The target is FAD assembly factor SdhE from Alphaproteobacteria.

Target sequence: MALNKRRKRLQFRCWHRGSREADLLLGLFADKYLADMNISDLEDLENISDCDDQDIWDWVTGATPIPVEISHTMVSNLRSICTNISRK

Starting minibinder sequence: SPVAARRRELEREKVVELVGFRRKYIARGKSPEKAERWAQLLANLLSIHIENLLDELEEALEAAQ

Predicted complex (target, then binder):
Amino acid sequence: MALNKRRKRLQFRCWHRGSREADLLLGLFADKYLADMNISDLEDLENISDCDDQDIWDWVTGATPIPVEISHTMVSNLRSICTNISRK
Amino acid sequence: SPVAARRRELEREKVVELVGFRRKYIARGKSPEKAERWAQLLANLLSIHIENLLDELEEALEAAQ
Repeated sequence: MALNKRRKRLQFRCWHRGSREADLLLGLFADKYLADMNISDLEDLENISDCDDQDIWDWVTGATPIPVEISHTMVSNLRSICTNISRK
Repeated sequence: SPVAARRRELEREKVVELVGFRRKYIARGKSPEKAERWAQLLANLLSIHIENLLDELEEALEAAQ
């Protein structure tokens, strides 16, 4: 019950960031993976979604180092959606 | 076909969005190299989004059959 509302809220937040690039990055990732995430992954994505869009973009692009409190695995997963588009 | 027409519209909008994105980042003082690298990342995301939108349109047209 609460888990479904939690996922719906996160999906909405991922699509409504205020910058086109962040909307697409987080929104497309959420559309693809959010429903099947375990609780640990869900918490990791929520922690990232609480951050500023420019910080998230800088982590995913490699422009700045990822803080220790931010899941490096989740950032890598986000990066993969935008770097593996043509791979089969 | 309606899918082909929609694709042309979305691809045109993608070009416009990428031009605006590069200008925005250069105006913020980012190097042209960084602006172009990040524009390519956005282009990849837009391509995914376009395909998803076209898949949804195709499904809707088939359901309306």

All structures and changes in binding described here come from computation, not from measurement.

Introduced into the binder, S47→V gives a lower predicted affinity. The serine, on helix 2, only grazes target I85, and the valine finds no lasting partner. On helix 1, binder E17 loses its salt bridge and packing with target R20, and binder F21 loses contact with target E21. The local contacts do not explain these distant losses, and the starting design is kept.

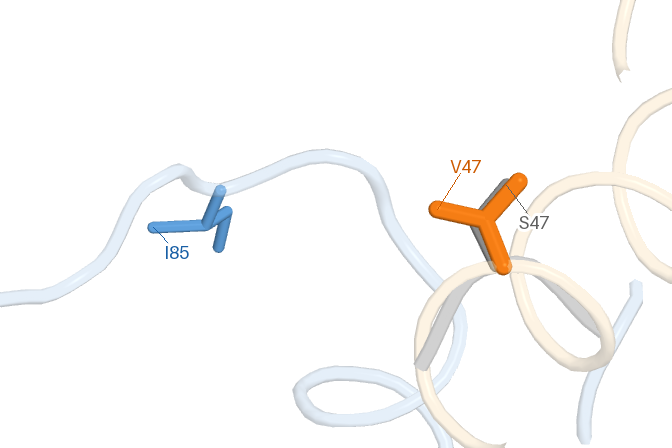
S47→V beside target I85, with the old side chain in gray, the new one in orange and the target in blue. Each close-up shows one of several predicted models, with close polar atoms joined by dashes; a bond that most other predictions lack is treated as absent in the text.

With K30→Y and I48→Q in place, predicted binding rises. In the binder's loop, K30 has no regular partner, whereas the tyrosine brushes target D58. On helix 2, I48 lies against target L28 and I81, while the glutamine hydrogen bonds to the I81 backbone. Binder L45 also gains contact with target I81, and binder N44 loses contact with target I85. Neither mutation can be credited alone, and both are carried forward.

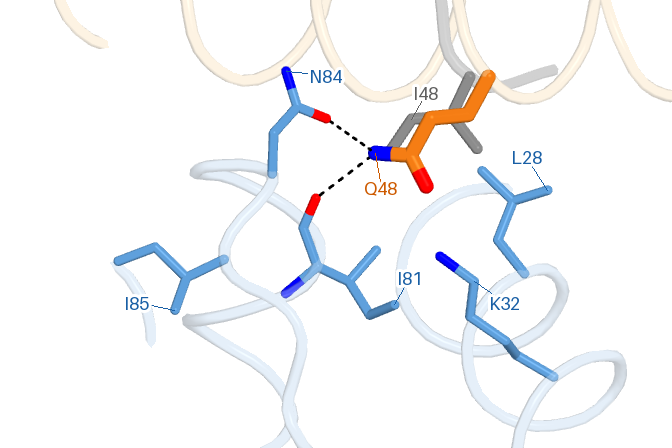
I48→Q among target L28, K32, I81, N84 and I85.

The modelled interaction between the target and the variant carrying W38→Y and Q48→I suffers. On helix 2, W38 rests against target W57, T61 and A63, and the smaller tyrosine keeps only the last two. Restoring isoleucine at position 48 exchanges the backbone hydrogen bond to target I81 for packing against target L28. Either change could be responsible, and neither is kept.

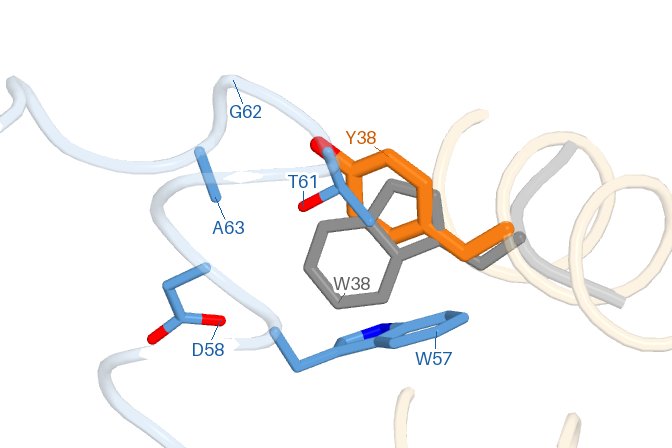
W38→Y near target W57, T61 and A63.

L42→F, compared with the best design so far, is predicted to enhance affinity for the target. The leucine, on helix 2, touches only target E21, but the phenylalanine also reaches target R20 and L24. Arginine and glutamate have hydrocarbon stems beneath their charged tips, and a broad ring may cover these together with the nearby leucine. F42 joins Y30 and Q48 in the design.

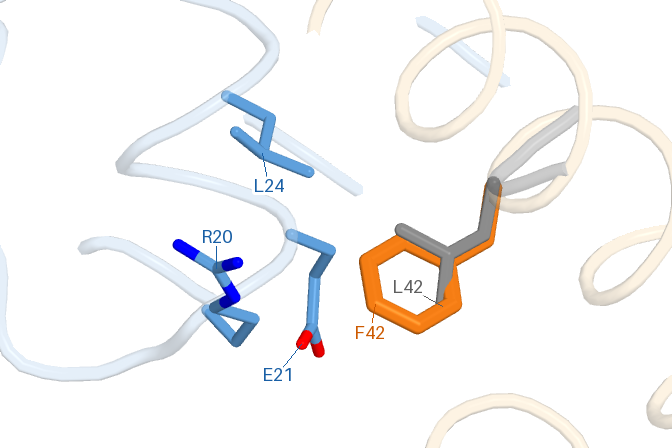
L42→F beside target R20, E21 and L24.

Checked in silico, the combination of Y30→H and F42→Y looks like a downgrade. The histidine loses the light contacts that Y30 makes with target Q54 and D58. Binder Y42 touches target R20, E21 and L24 just as F42 does, though it brings a hydroxyl that could be costly to bury. Binder R7 also comes near target K88, a like charge. These effects cannot be separated, and both mutations are dropped.

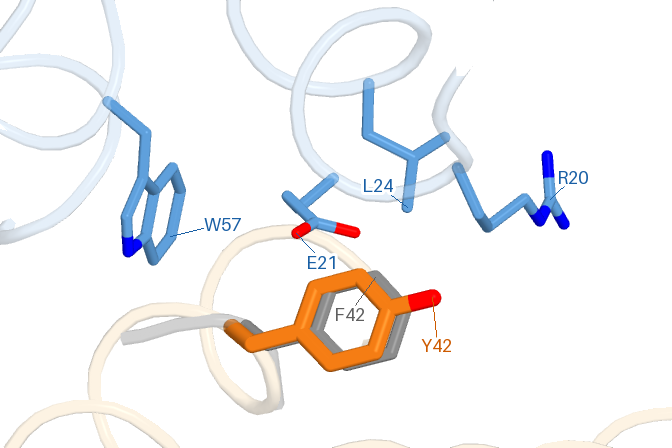
F42→Y with target R20, E21, L24 and W57.

Introduced into helix 2, E51→D leaves predicted affinity about the same. The glutamate makes no persistent contact, while the shorter aspartate hydrogen bonds to target S86. A new hydrogen bond may add little when both partners could otherwise bond to water. The design retains E51.

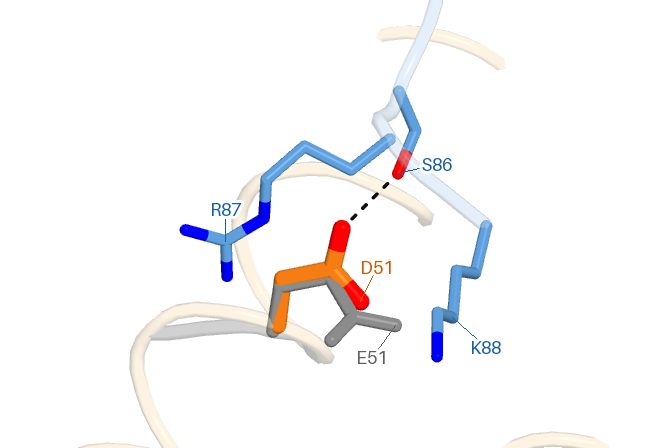
E51→D near target S86, R87 and K88.

With N44→M in place, computed binding falls sharply. The asparagine, on helix 2, hydrogen bonds to the backbone of target C82, whereas the methionine lies against target I85 and S86. Binder L45 and Q48 both lose their contacts with target I81. The amide therefore seems to position this stretch of the interface in a way that nonpolar packing does not, and N44 stays.

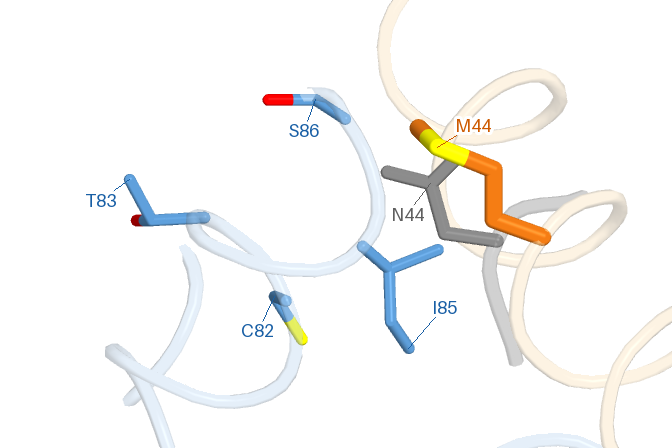
N44→M beside target C82, T83, I85 and S86.

The predicted interaction between the target and the variant carrying L41→M and S47→D is essentially unaffected. On helix 2, L41 touches target C82, and the longer methionine extends to target T61 as well. Neither serine nor aspartate at position 47 engages the target consistently. Binder N44 adds packing against target C82, but the extra contacts bring no clear benefit, and the pair is set aside.

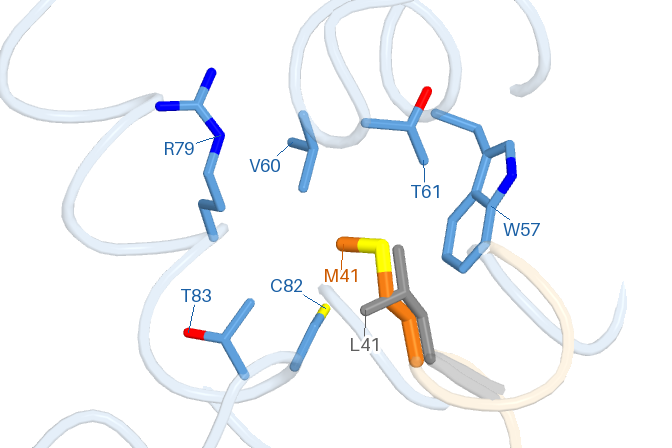
L41→M among target W57, V60, T61, R79, C82 and T83.

F21→N, compared with the best design so far, is predicted to reduce affinity greatly. This helix 1 phenylalanine sits against target E21 and W57, while the small, polar asparagine only skims E21. Binder Y25 loses its hydrogen bond and packing with target Q54, and binder W38 loses target A63, although binder R37 gains contact with target T61. The ring probably supports neighbouring contacts as well as making its own, and it is retained.

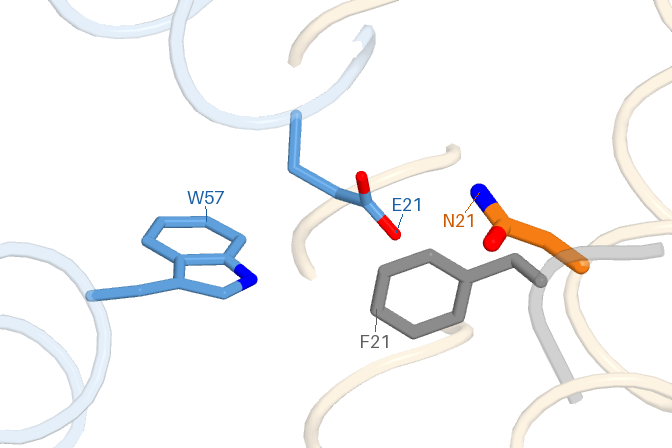
F21→N beside target E21 and W57.

Evaluated computationally, L41→I together with Q48→Y makes little difference. The isoleucine keeps the leucine's contact with target C82 and adds target W57. The tyrosine gives up the hydrogen bond to the target I81 backbone and leans on target L28. Both mutations may be neutral, or their effects may cancel, and neither is adopted.

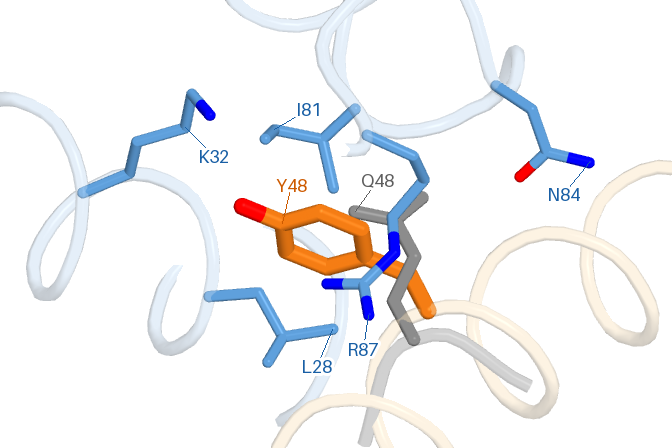
Q48→Y among target L28, K32, I81, N84 and R87.

Introduced into the binder, N44→D compromises predicted affinity. The aspartate touches target I85 but lacks the hydrogen bond to the target C82 backbone. Binder L45 and Q48 again lose target I81, with Q48 resting on target L28 and I85 instead. Aspartate resembles asparagine in shape, but it is charged and cannot donate a hydrogen bond to a backbone carbonyl, which suggests that this site needs a donor. N44 is kept.

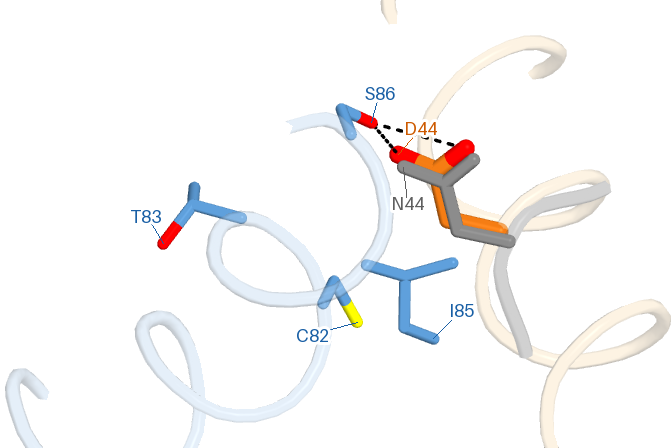
N44→D beside target C82, T83, I85 and S86.

With Q48→E in place, modelled binding stays level. The glutamate loses the backbone hydrogen bond to target I81, but touches target L28 and forms a salt bridge with target K32. Unlike the acid at binder position 44, this one finds a positive partner, which may offset the lost bond. The design keeps Q48.

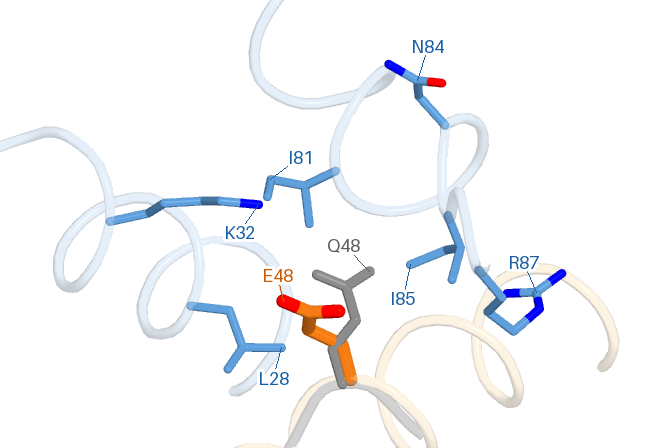
Q48→E near target L28, K32 and I81.

The computed interaction between the target and the Q48→D variant is about unchanged. The aspartate also gives up the bond to target I81, forming salt bridges with target K32 and R87 and lying against the arginine. Binder N44 gains packing with target C82. Position 48 appears to have alternative partners of similar value, and glutamine remains there.

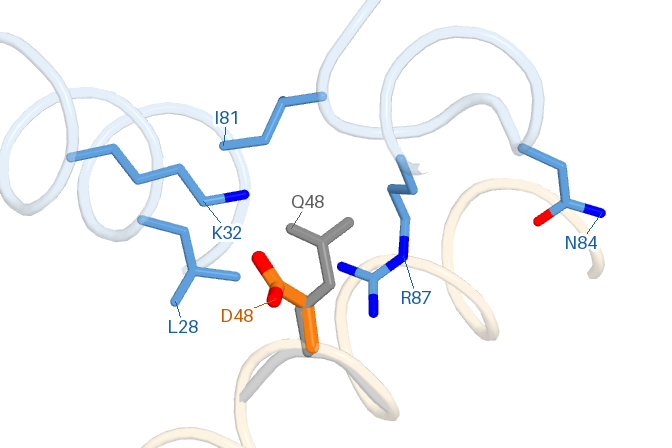
Q48→D among target L28, K32, I81, N84 and R87.

The pair N44→M and Q48→L, compared with the best design so far, is predicted to weaken binding severely. The methionine touches target C82 and I85, and the leucine touches target L28, I81 and I85, but both hydrogen bonds to the target backbone disappear. Binder Y25 also loses target Q54, and binder L45 loses target I81. Since N44→M alone causes a large drop, it may account for this one, and the leucine does not rescue it. Both are discarded.

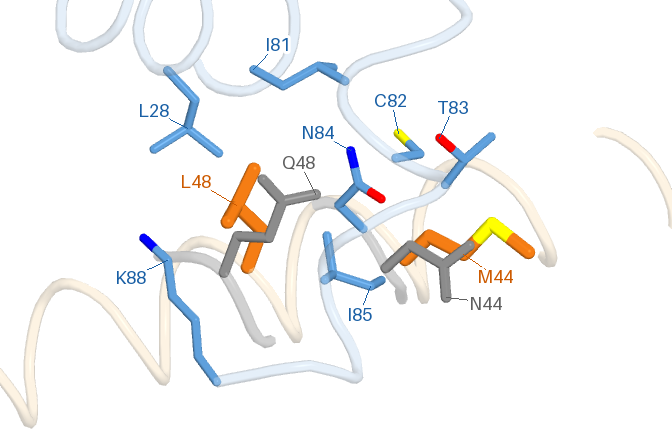
N44→M and Q48→L near target L28, I81, C82 and I85.

Checked in silico, L41→I with L45→E looks like a major downgrade. The variant cannot be placed reliably on the target, so its contacts are unknown. Beforehand, binder L41 touches target C82, and L45, also on helix 2, nestles among target L24, L25, L28, W57, I81 and C82. Putting a charge into that nonpolar pocket is the likelier cause, since L41→I is tolerated in an earlier pair, but L45→E is not tested alone. Both leucines stay.

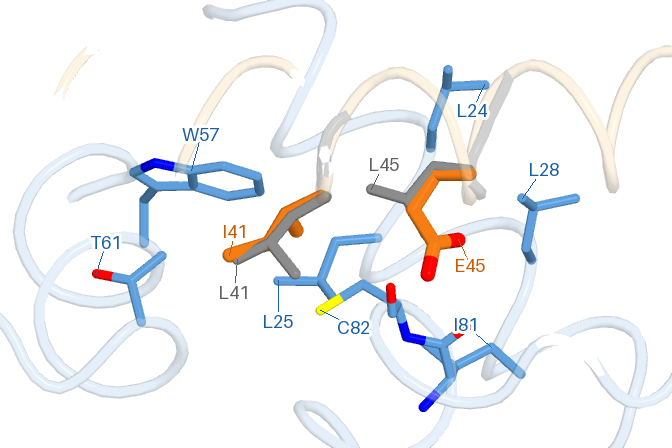
L41→I and L45→E, laid onto the earlier design's pose, with target L24, L25, L28, W57, T61, I81 and C82.

Introduced into the binder, W38→D gives an improved predicted affinity. The tryptophan touches target W57, T61 and A63. The aspartate gives up A63 but keeps the other two and hydrogen bonds to W57. Further hydrogen bonds appear between binder Y30 and target D58, and between binder K34 and target T61. A small acceptor may suit the indole NH of target W57 while leaving room for these neighbours to engage. D38 is carried forward.

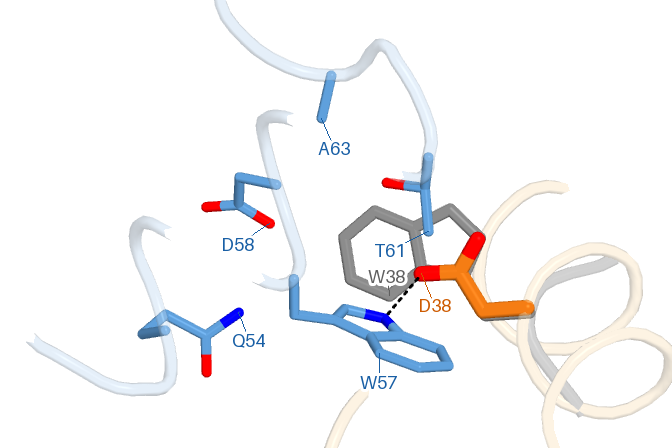
W38→D among target Q54, W57, D58, T61 and A63.

With F42→E in place, predicted binding falls steeply. The ring's contacts with target R20, E21 and L24 vanish, the glutamate finds no stable partner, and the binder shifts on the target. Binder E17 no longer lies against target R20, and binder F21 loses target E21 and W57. Repulsion from target E21 and the loss of nonpolar surface are plausible causes. The mutation is rejected.

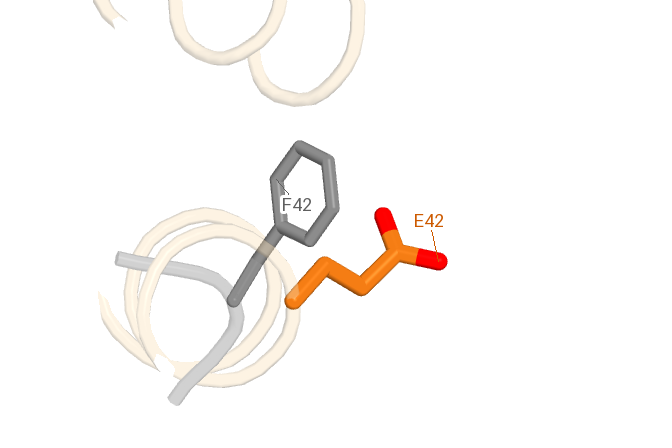
F42→E, with the old binder laid onto the new pose and no target residue near enough to draw.

The modelled interaction between the target and the F42→L variant is largely unaffected. The leucine keeps target E21 but loses target R20 and L24. This reverses a mutation that helped earlier, so the ring's advantage may depend on its surroundings, which now include binder D38. The contacts do not settle the matter, and F42 is retained.

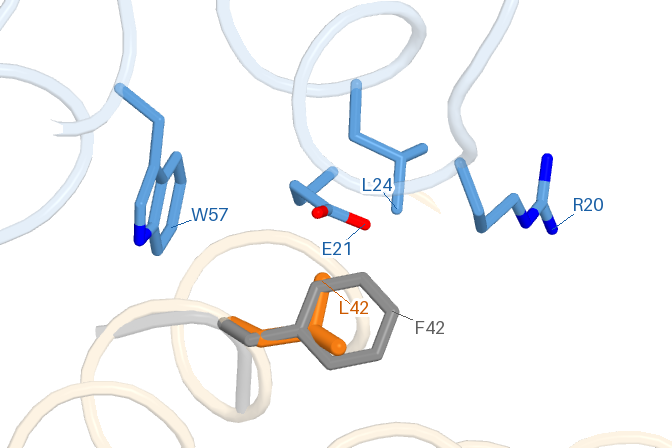
F42→L with target R20, E21, L24 and W57.

The best design overall carries K30→Y, W38→D, L42→F and I48→Q. It is predicted to bind far better than the starting design, and its interface is modelled with confidence.

Final sequence: SPVAARRRELEREKVVELVGFRRKYIARGYSPEKAERDAQLFANLLSQHIENLLDELEEALEAAQ

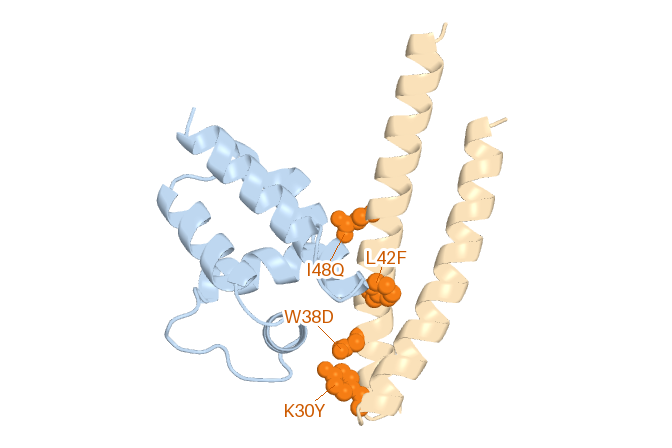
The final complex, with the target in pale blue, the binder in pale orange and the side chains that differ from the start as orange spheres.

The predictions favor a nonpolar core bordered by well-placed polar groups. On helix 2, binder L45 occupies the pocket formed by target L24, L25, L28, W57, I81 and C82, flanked by binder L41, L46 and H49. Binder position 42 suits phenylalanine or, in the final setting, leucine. On helix 1, the favored F21 ring covers target E21 and W57, while binder E17 and K24 form salt bridges with target R20 and E21, respectively, and binder Y25 hydrogen bonds to target E21 and Q54.

Around this core, the predictions favor asparagine at binder position 44, bonded to the target C82 backbone, and aspartate at position 38, bonded to target W57. Binder Y30 and Q48 help as a pair, although position 48 also accepts acids that reach target K32. The changes to avoid are methionine or aspartate at binder position 44, a small polar residue at 21, valine at 47, and a negative charge at 42 or, most likely, at 45.